# TsaE minibinder: a two-helix interface, mutation by mutation

## The starting design and how it sits

The target was the tRNA threonylcarbamoyladenosine biosynthesis protein TsaE from Bacteroidota, possibly one domain of it. TsaE is an ATPase that takes part in a universal tRNA modification.

Target sequence: MEWICTDLSQLDSISAEIIKLSKSKKIAFHASMGAGKTTLIKSICKELKVIDVVKSPTFSIVNEYISEINGKIYHFDFYRLEDKSEAYDIGVESYFDSSAYSFVEWPSLIGDLLPSDFAHIYIDVEKEKRIIKLVFND

The binder was a 70-residue minibinder that met the target with two helices.

Starting design: MLSKKELAKKRFKEFLRRQTKEYYEELAKKKAEAEKSGDMEEFEKERDRMMREFERRVMDARAEHRKAIQ

Predicted structure:
Amino acid sequence: MEWICTDLSQLDSISAEIIKLSKSKKIAFHASMGAGKTTLIKSICKELKVIDVVKSPTFSIVNEYISEINGKIYHFDFYRLEDKSEAYDIGVESYFDSSAYSFVEWPSLIGDLLPSDFAHIYIDVEKEKRIIKLVFND
Amino acid sequence: MLSKKELAKKRFKEFLRRQTKEYYEELAKKKAEAEKSGDMEEFEKERDRMMREFERRVMDARAEHRKAIQ
Repeated sequence: MEWICTDLSQLDSISAEIIKLSKSKKIAFHASMGAGKTTLIKSICKELKVIDVVKSPTFSIVNEYISEINGKIYHFDFYRLEDKSEAYDIGVESYFDSSAYSFVEWPSLIGDLLPSDFAHIYIDVEKEKRIIKLVFND
Repeated sequence: MLSKKELAKKRFKEFLRRQTKEYYEELAKKKAEAEKSGDMEEFEKERDRMMREFERRVMDARAEHRKAIQ
């Protein structure tokens, strides 16, 4: 499943399709710095009618949002982890076992703690375009 | 008895665990050196470089893993 995004106005429809097509509420975002991970997460949260200000949880590792149509949503950013045990300490396994959406930035930094049943979004930058792929692990 | 796909998934999970262990071991070593020398600003630059390299390595391996289980 793949989209080409050339204009920010396309993000609303792309986000709606991601929500419809994703086999999991647990979504890992793979992209280089500045490729638009947080922008896409904001757009997805808008489609889920999140009432909170959505921003990367750089210092808190996890932010909790309220969606008017989906209850709680968790947004992780592992960018500042200095030890994998920090993810254990905040209890990521309990968050991932819940029925809530979980959006994960920098998923590689928790290694095998990321469950195999996550959906994966890849954002590739090609000049003025973003190529967004939705992939599932079997 | 594990299927081919299950074995590939087990091998990939082991790869992820080993790579993250090596990454954090090296990061801790660099941080301890910086704390002794007082050069924490260089540590942050080195951390960013290591993290980009680590992310690239894991992303490449994940792409190869997907091919192997298709």

Structures and binding changes alike were computed, not measured, and whether any of these designs really binds is unknown.

Helix 1 of the binder ran past an acidic and glycine-containing stretch of the target. K9 lay against D138, K13 and R17 against D112, L16 against G111 and D112, and T20 against G111. Further along, Y23 met L109, Y24 covered L81 to K84 and hydrogen-bonded to the backbone of L109, and K31 formed a salt bridge with E82.

Helix 2 supplied the rest. R47 hydrogen-bonded to the backbone of Y79 and R80, and D48 to Y79. M51 touched Y79, W106 and L109; F54 touched S108 and L109; E55 lay on W106 and hydrogen-bonded to S108. V58 met S108, M59 met H30, and R62 met H30 and H120. R66 reached Y122 and V135.

## Both helices, from G111 and D112 to the Y79–E82 loop

The first mutant combined T20V, L27I, R52K and E55M. In the starting design T20 touched G111, L27 touched E82, R52 only grazed M33, and E55 held W106 and S108. The set made a much poorer predicted binder, so the starting design stayed the running best. The model could not place the mutant reliably, which leaves no new contacts to read and no way to divide the blame among four mutations.

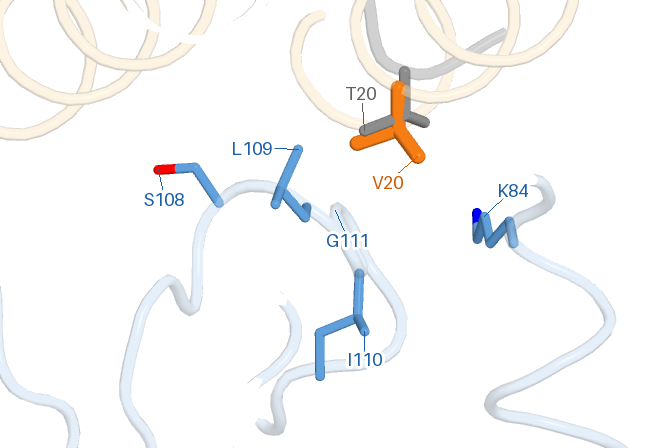
Close-up of T20V laid onto the earlier design's pose, old side chain gray and new one orange, with target residues K84, S108, L109, I110 and G111 in blue. Only one of the repeated predictions is pictured each time, with dashes for its possible hydrogen bonds; the discussion ignores those that don't recur across predictions.

K13G and R47L came next. K13 had rested on D112, and R47 had hydrogen-bonded to the backbone of Y79 and R80. Together they were predicted to be strongly damaging and were dropped. No dependable placement emerged here either. A likely contributor was R47L, since leucine's side chain cannot form hydrogen bonds, but K13G was not tested apart from it.

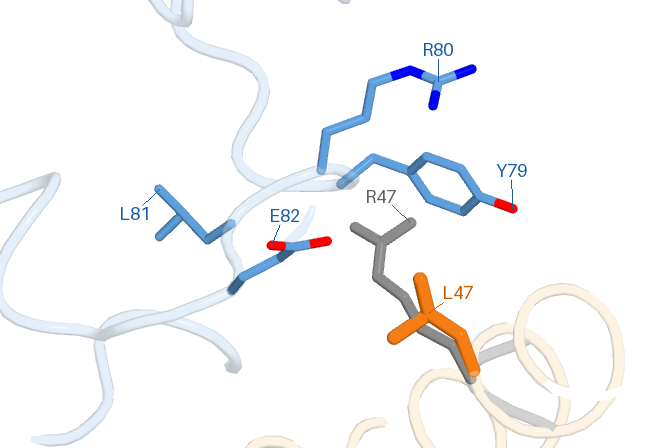
Close-up of R47L laid onto the earlier design's pose, with target residues Y79, R80, L81 and E82.

Another mutant carried K5Y, K13R, F54E and E55D. K5 had no lasting contact with the target; K13 touched D112, F54 touched S108 and L109, and E55 touched W106 and hydrogen-bonded to S108. This set was expected to hurt binding badly, and the running best was unchanged. With the modelled complex uncertain, the contacts do not explain which mutation mattered.

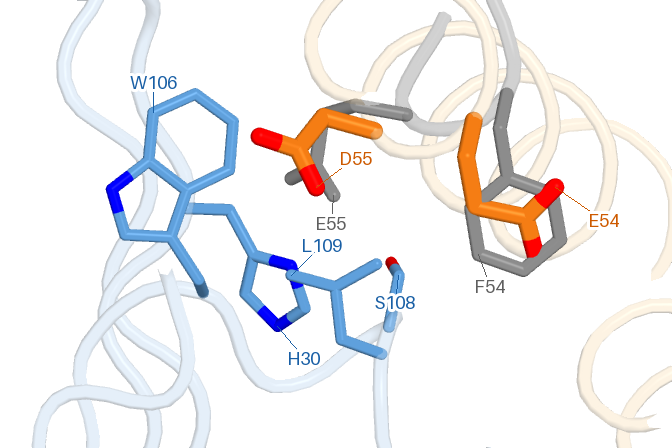
Close-up of F54E and E55D laid onto the earlier design's pose, with target residues H30, W106, S108 and L109.

## Helix 1 beside D138, G111 and D112

K9G was tried alone, removing the lysine that lay against D138. The mutation was predicted to be tolerated, with no clear change either way, and it was not carried forward. G9 no longer touched the target, and K13 lost D112, while R47 gained a hydrogen bond to the backbone of L81. The K9 contact probably contributed little.

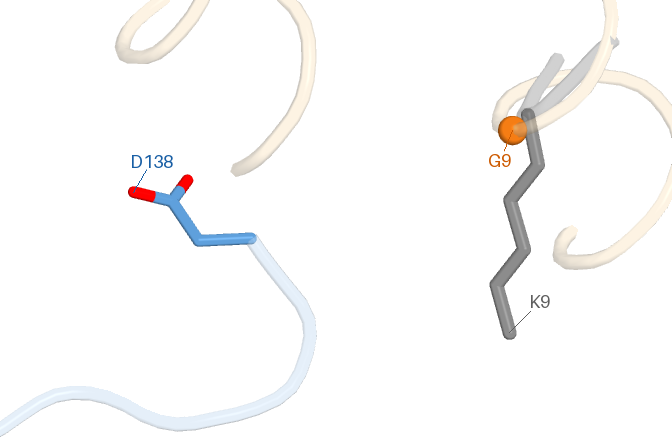
Close-up of K9G, with target residue D138.

L16Q, T20L, R47D and M59Q were then made together in the starting design, still the running best. L16 had touched G111 and D112, T20 had touched G111, R47 had held the backbone of Y79 and R80, and M59 had met H30. The mutant was a far poorer predicted binder and was rejected. Its placement was not trustworthy. R47D put an acid near the target's E82, where like charges would be expected to repel, though three other mutations shared the loss.

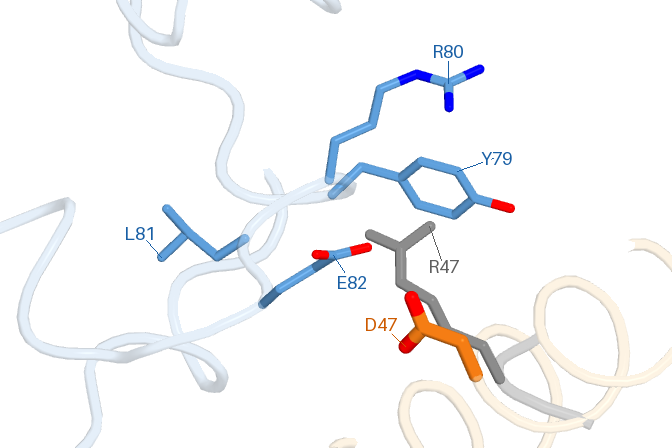
Close-up of R47D laid onto the earlier design's pose, with target residues Y79, R80, L81 and E82.

R17D changed one residue, an arginine lying against D112. It was predicted to destabilize the complex, by a plain margin, and the running best stood. The model no longer gave a reliable arrangement. The probable reason is charge: the mutation set an acid where a base had faced the target's acid.

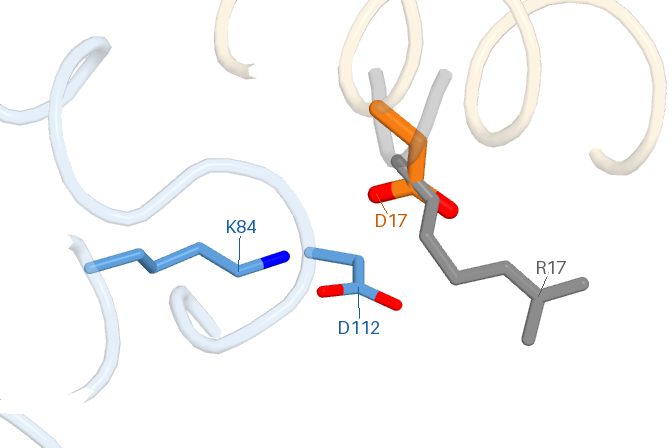
Close-up of R17D, with target residues K84 and D112.

## The face of helix 2: W106, H30, Y122 and M33

One further mutant reached across both helices with T20H, R47W, R52M and R62V. The old residues had touched G111 (T20), the backbone of Y79 and R80 (R47), M33 only lightly (R52), and H30 and H120 (R62). The combination was predicted to be severely damaging and was discarded. Again the pose was too uncertain to describe. Two arginines were lost at once, and with them two positive charges, but their effects cannot be separated from the rest.

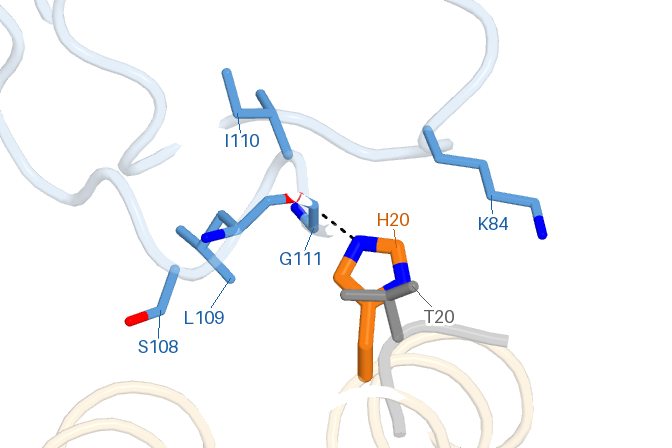
Close-up of T20H, with target residues K84, S108, L109, I110 and G111.

M51I altered the methionine that touched Y79, W106 and L109. It was a better predicted binder than the starting design and became the running best. I51 kept Y79 and W106 but lost L109, and R66 lost its contact with Y122. E44 no longer sat close to the like-charged E82. Contacts fell overall, so they do not account for the gain.

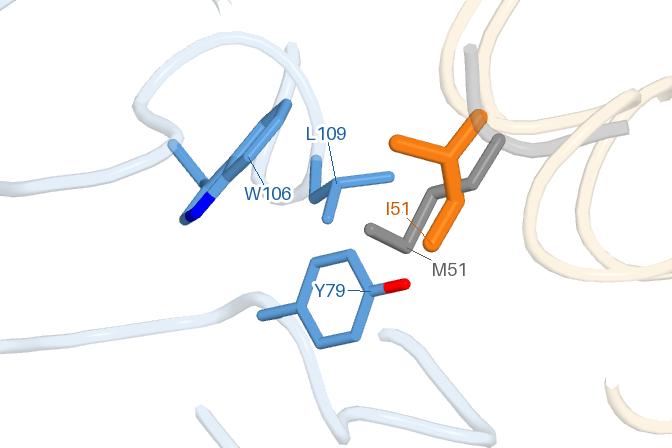
Close-up of M51I, with target residues Y79, W106 and L109.

M59I was added to that design, where M59 touched Y122. The mutation was predicted to be advantageous and was kept, so the running best now held I51 and I59. I59 touched both H30 and Y122. A compact nonpolar side chain probably suits these two aromatic rings.

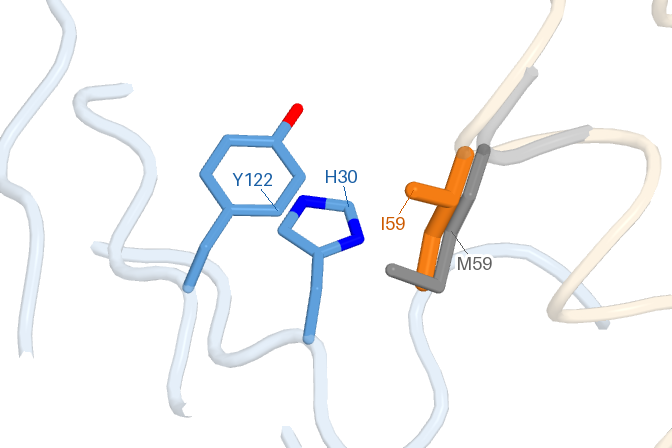
Close-up of M59I, with target residues H30 and Y122.

R52Q and V58S followed as a pair. R52 had only grazed M33, while V58 had rested on S108. Together they were expected to help, and both joined the running best. Q52 hydrogen-bonded to the backbone of M33 and lay against its side chain, whereas S58 kept only a light touch on S108. T20 exchanged its contact with G111 for a hydrogen bond to K84. The uncharged, polar Q52 is the likelier source of the gain, but the pair was never split.

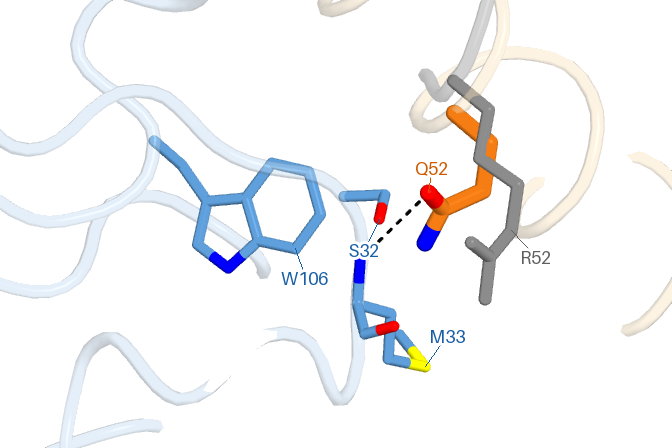
Close-up of R52Q, with target residues S32, M33 and W106.

## The D138 corner and the L81–L109 surface

L16I and R62A were tested together. L16 touched G111 and D112; R62 now touched H30 and D138, with a salt bridge and a backbone hydrogen bond to D138. The mutant was a poorer predicted binder, and the running best was retained. I16 kept only G111, and A62 merely brushed Y122. Loss of the charge pairing with D138 is a probable cause, with L16I a possible partner in it.

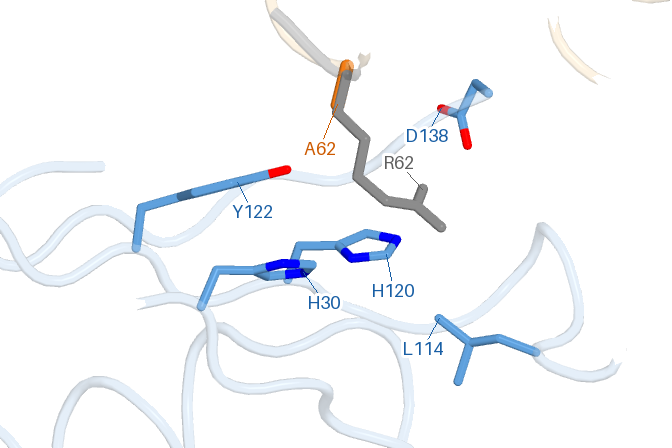
Close-up of R62A, with target residues H30, L114, H120, Y122 and D138.

Y24W was made alone. Y24 covered L81, E82, D83 and K84 and hydrogen-bonded to the backbone of L109. Little change was predicted: the complex was neither clearly stabilized nor destabilized, and the mutation was not adopted at this point. W24 kept all of those contacts and added the side chain of L109. Elsewhere E44 lost a salt bridge with R80, and R47 lost a hydrogen bond to the R80 backbone, which may have offset the larger aromatic surface.

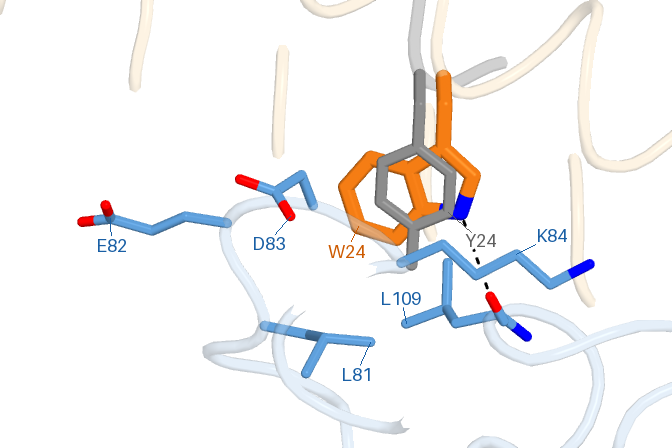
Close-up of Y24W, with target residues L81, E82, D83, K84 and L109.

Y24W then returned in company with K13R, Q19E and Y23F. K13 only grazed D112, Q19 had no lasting contact, Y23 touched L109, and Y24 was as before. The four together were predicted to stabilize the complex, and all became part of the running best. R13 hydrogen-bonded to the backbone of D112 and L114 and also touched S116. F23 kept L109, W24 made the contacts seen when it was tried alone, and E19 still touched nothing. Since Y24W alone had brought no clear gain, R13's new hydrogen bonds are a plausible source, though no mutant isolated them.

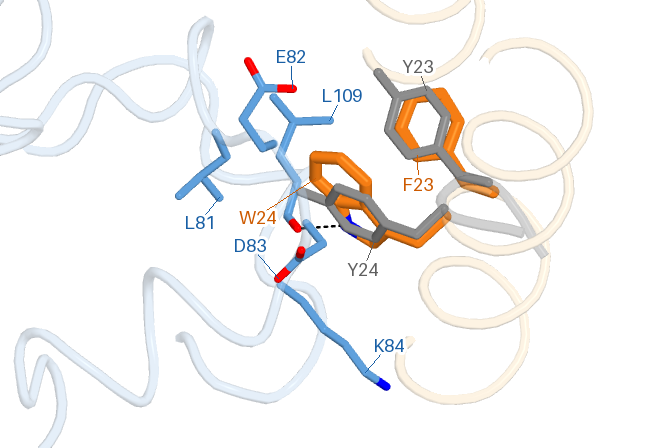
Close-up of Y23F and Y24W, with target residues L81, E82, D83, K84 and L109.

R62E replaced the arginine that touched H30 and formed a salt bridge with D138. It was a poorer predicted binder, and R62 stayed in the running best. E62 hydrogen-bonded to N137, and R66 picked up N137 too, but E55 lost its hydrogen bond to the S108 backbone. Reversing the charge beside the target's D138 is the likely reason.

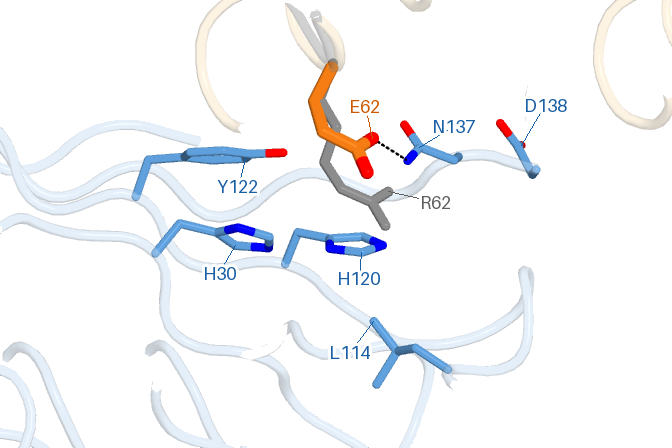
Close-up of R62E, with target residues H30, L114, H120, Y122, N137 and D138.

## Around S108, with helix 1 opposite D112

R17Y and E55L were paired. R17 held D112 through a salt bridge, and E55 touched W106 and hydrogen-bonded to S108, both side chain and backbone. The pair was predicted to be tolerated, with no meaningful change, and the running best was kept. Y17 still touched D112 without the salt bridge. L55 gave up the hydrogen bonds but touched A31, S32 and W106, so new nonpolar contact may have balanced the lost polar ones.

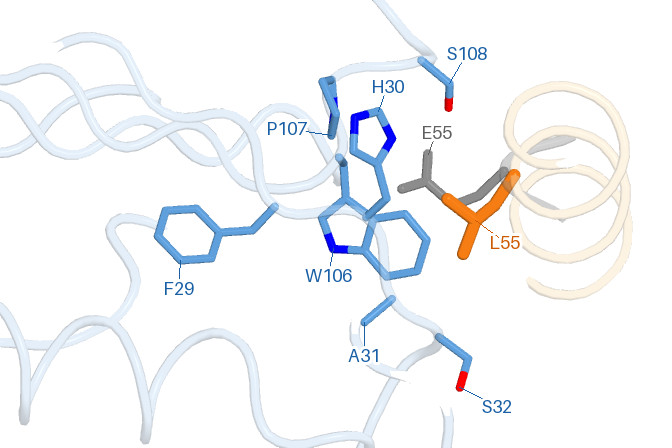
Close-up of E55L, with target residues F29, H30, A31, S32, W106, P107 and S108.

L16H and F54V formed the following mutant. L16 made light contact with G111 and D112, and F54 lay on S108 and L109. This was a much poorer predicted binder and was not kept. H16 only skimmed G111, and V54 only skimmed S108 and L109. R13 also lost both its backbone hydrogen bonds and its contact with D112, which probably contributed, whichever mutation set it off.

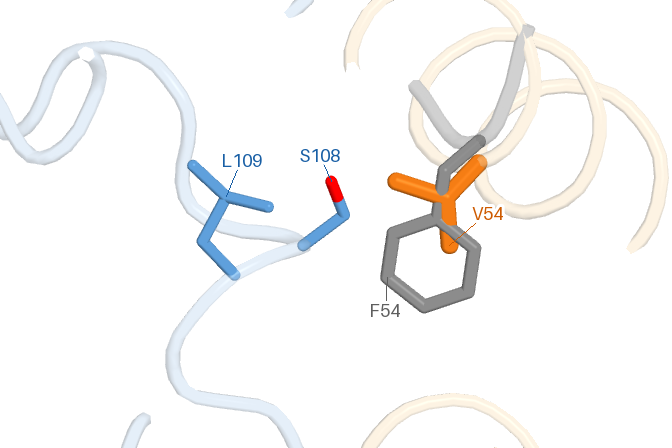
Close-up of F54V, with target residues S108 and L109.

Q52W, F54T, S58V and I59L were combined next. Q52 touched W106, F54 touched S108 and L109, S58 barely met S108, and I59 touched H30, A31 and Y122. A large loss was predicted, and the running best did not move. W52 met S32 and M33, and V58 met S108, but T54 touched nothing and L59 kept only Y122. R62 also lost contact with D138. The smaller, more polar T54 may have contributed, but the four effects cannot be separated.

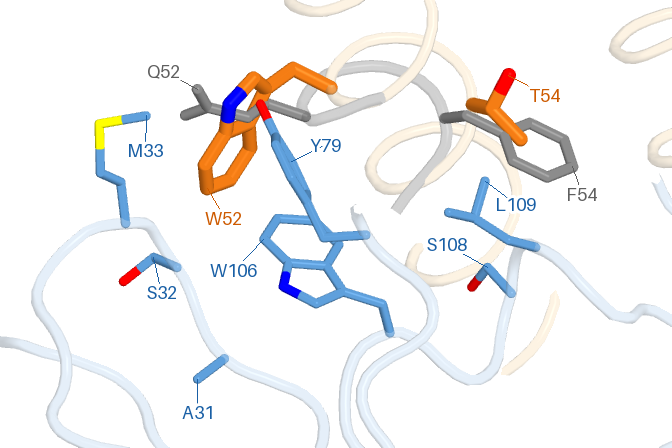
Close-up of Q52W and F54T, with target residues A31, S32, M33, Y79, W106, S108 and L109.

F54E was then tried alone, in place of the phenylalanine on S108 and L109. The complex was predicted to be about as stable as before, so the mutation was neutral and was left out. E54 only grazed the same two residues. L16 regained D112, T20 a hydrogen bond to K84, and S58 a contact with S108, which may have compensated.

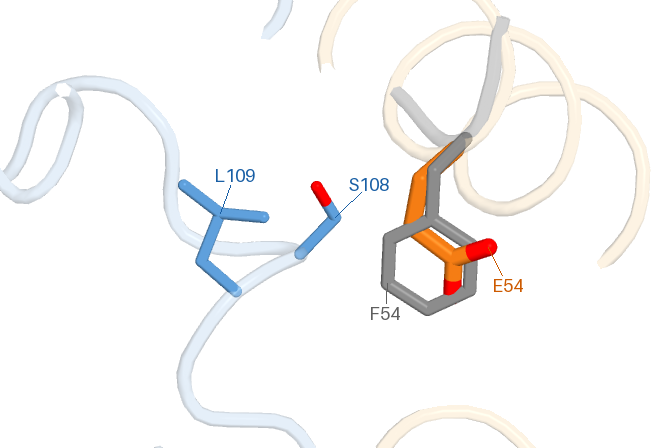
Close-up of F54E, with target residues S108 and L109.

T20I and E55Q were made together. T20 touched G111; E55 touched W106 and hydrogen-bonded to the side chain and backbone of S108. The pair was expected to hurt, and it was not carried forward. I20 spread over K84, L109 and G111, yet Q55 exchanged its bonds to S108 for one to the backbone of A31. F54 lost L109, and R62 lost H30. The loss of E55's bonds to S108 may have outweighed the wider contact of I20.

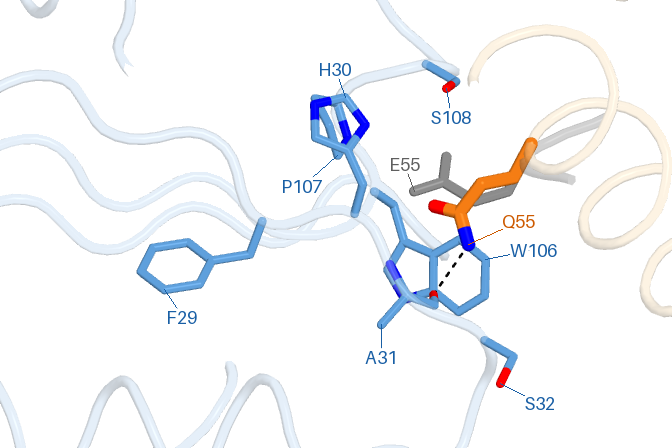
Close-up of E55Q, with target residues F29, H30, A31, S32, W106, P107 and S108.

## The best design

The overall best was therefore the running best formed when K13R, Q19E, Y23F and Y24W joined M51I, M59I, R52Q and V58S. It was a far better predicted binder than the starting design.

Best design: MLSKKELAKKRFREFLRRETKEFWEELAKKKAEAEKSGDMEEFEKERDRMIQEFERRSIDARAEHRKAIQ

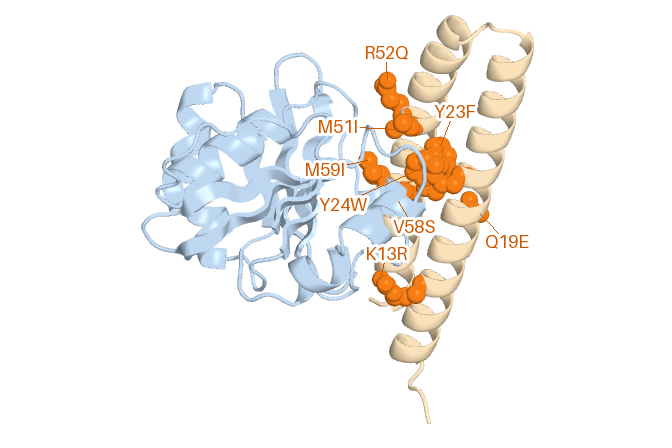
The whole final complex, target pale blue and binder pale orange, with the side chains that differ from the start shown as orange spheres.

## What this target wants from a binder

The predictions favored positive charge opposite the target's acids. R62 beside D138 had the firmest support, because R62E was damaging on its own. R17 beside D112 should not become an acid, though tyrosine was tolerated there alongside E55L. Arginine at 13 came with a gain in one set and a large loss in another, so its value depended on context or on its companions.

R47, which reached the backbone of the Y79–L81 loop, looked worth keeping. Leucine, aspartate and tryptophan there all appeared in much poorer mutants, though never alone.

On helix 2, compact nonpolar side chains were favored: isoleucine at 51 against Y79 and W106, and at 59 against H30 and Y122. Both gains came from single mutations. Glutamine at 52 was favored together with serine at 58, but the pair was not separated.

Near L109, an aromatic residue at 24 was suitable, with tryptophan about equal to tyrosine when tested alone. F54 was less essential than its contacts suggested, since glutamate was tolerated there. E55 suited S108, yet leucine was tolerated alongside R17Y, so its hydrogen bonds were probably helpful rather than indispensable.

Changes at L16 and T20 never appeared in an improved mutant, but none was tested alone. Keeping both is the cautious choice. Above all, the predictions advised against placing acids beside D112 or D138, and against judging a mutation by its number of contacts alone.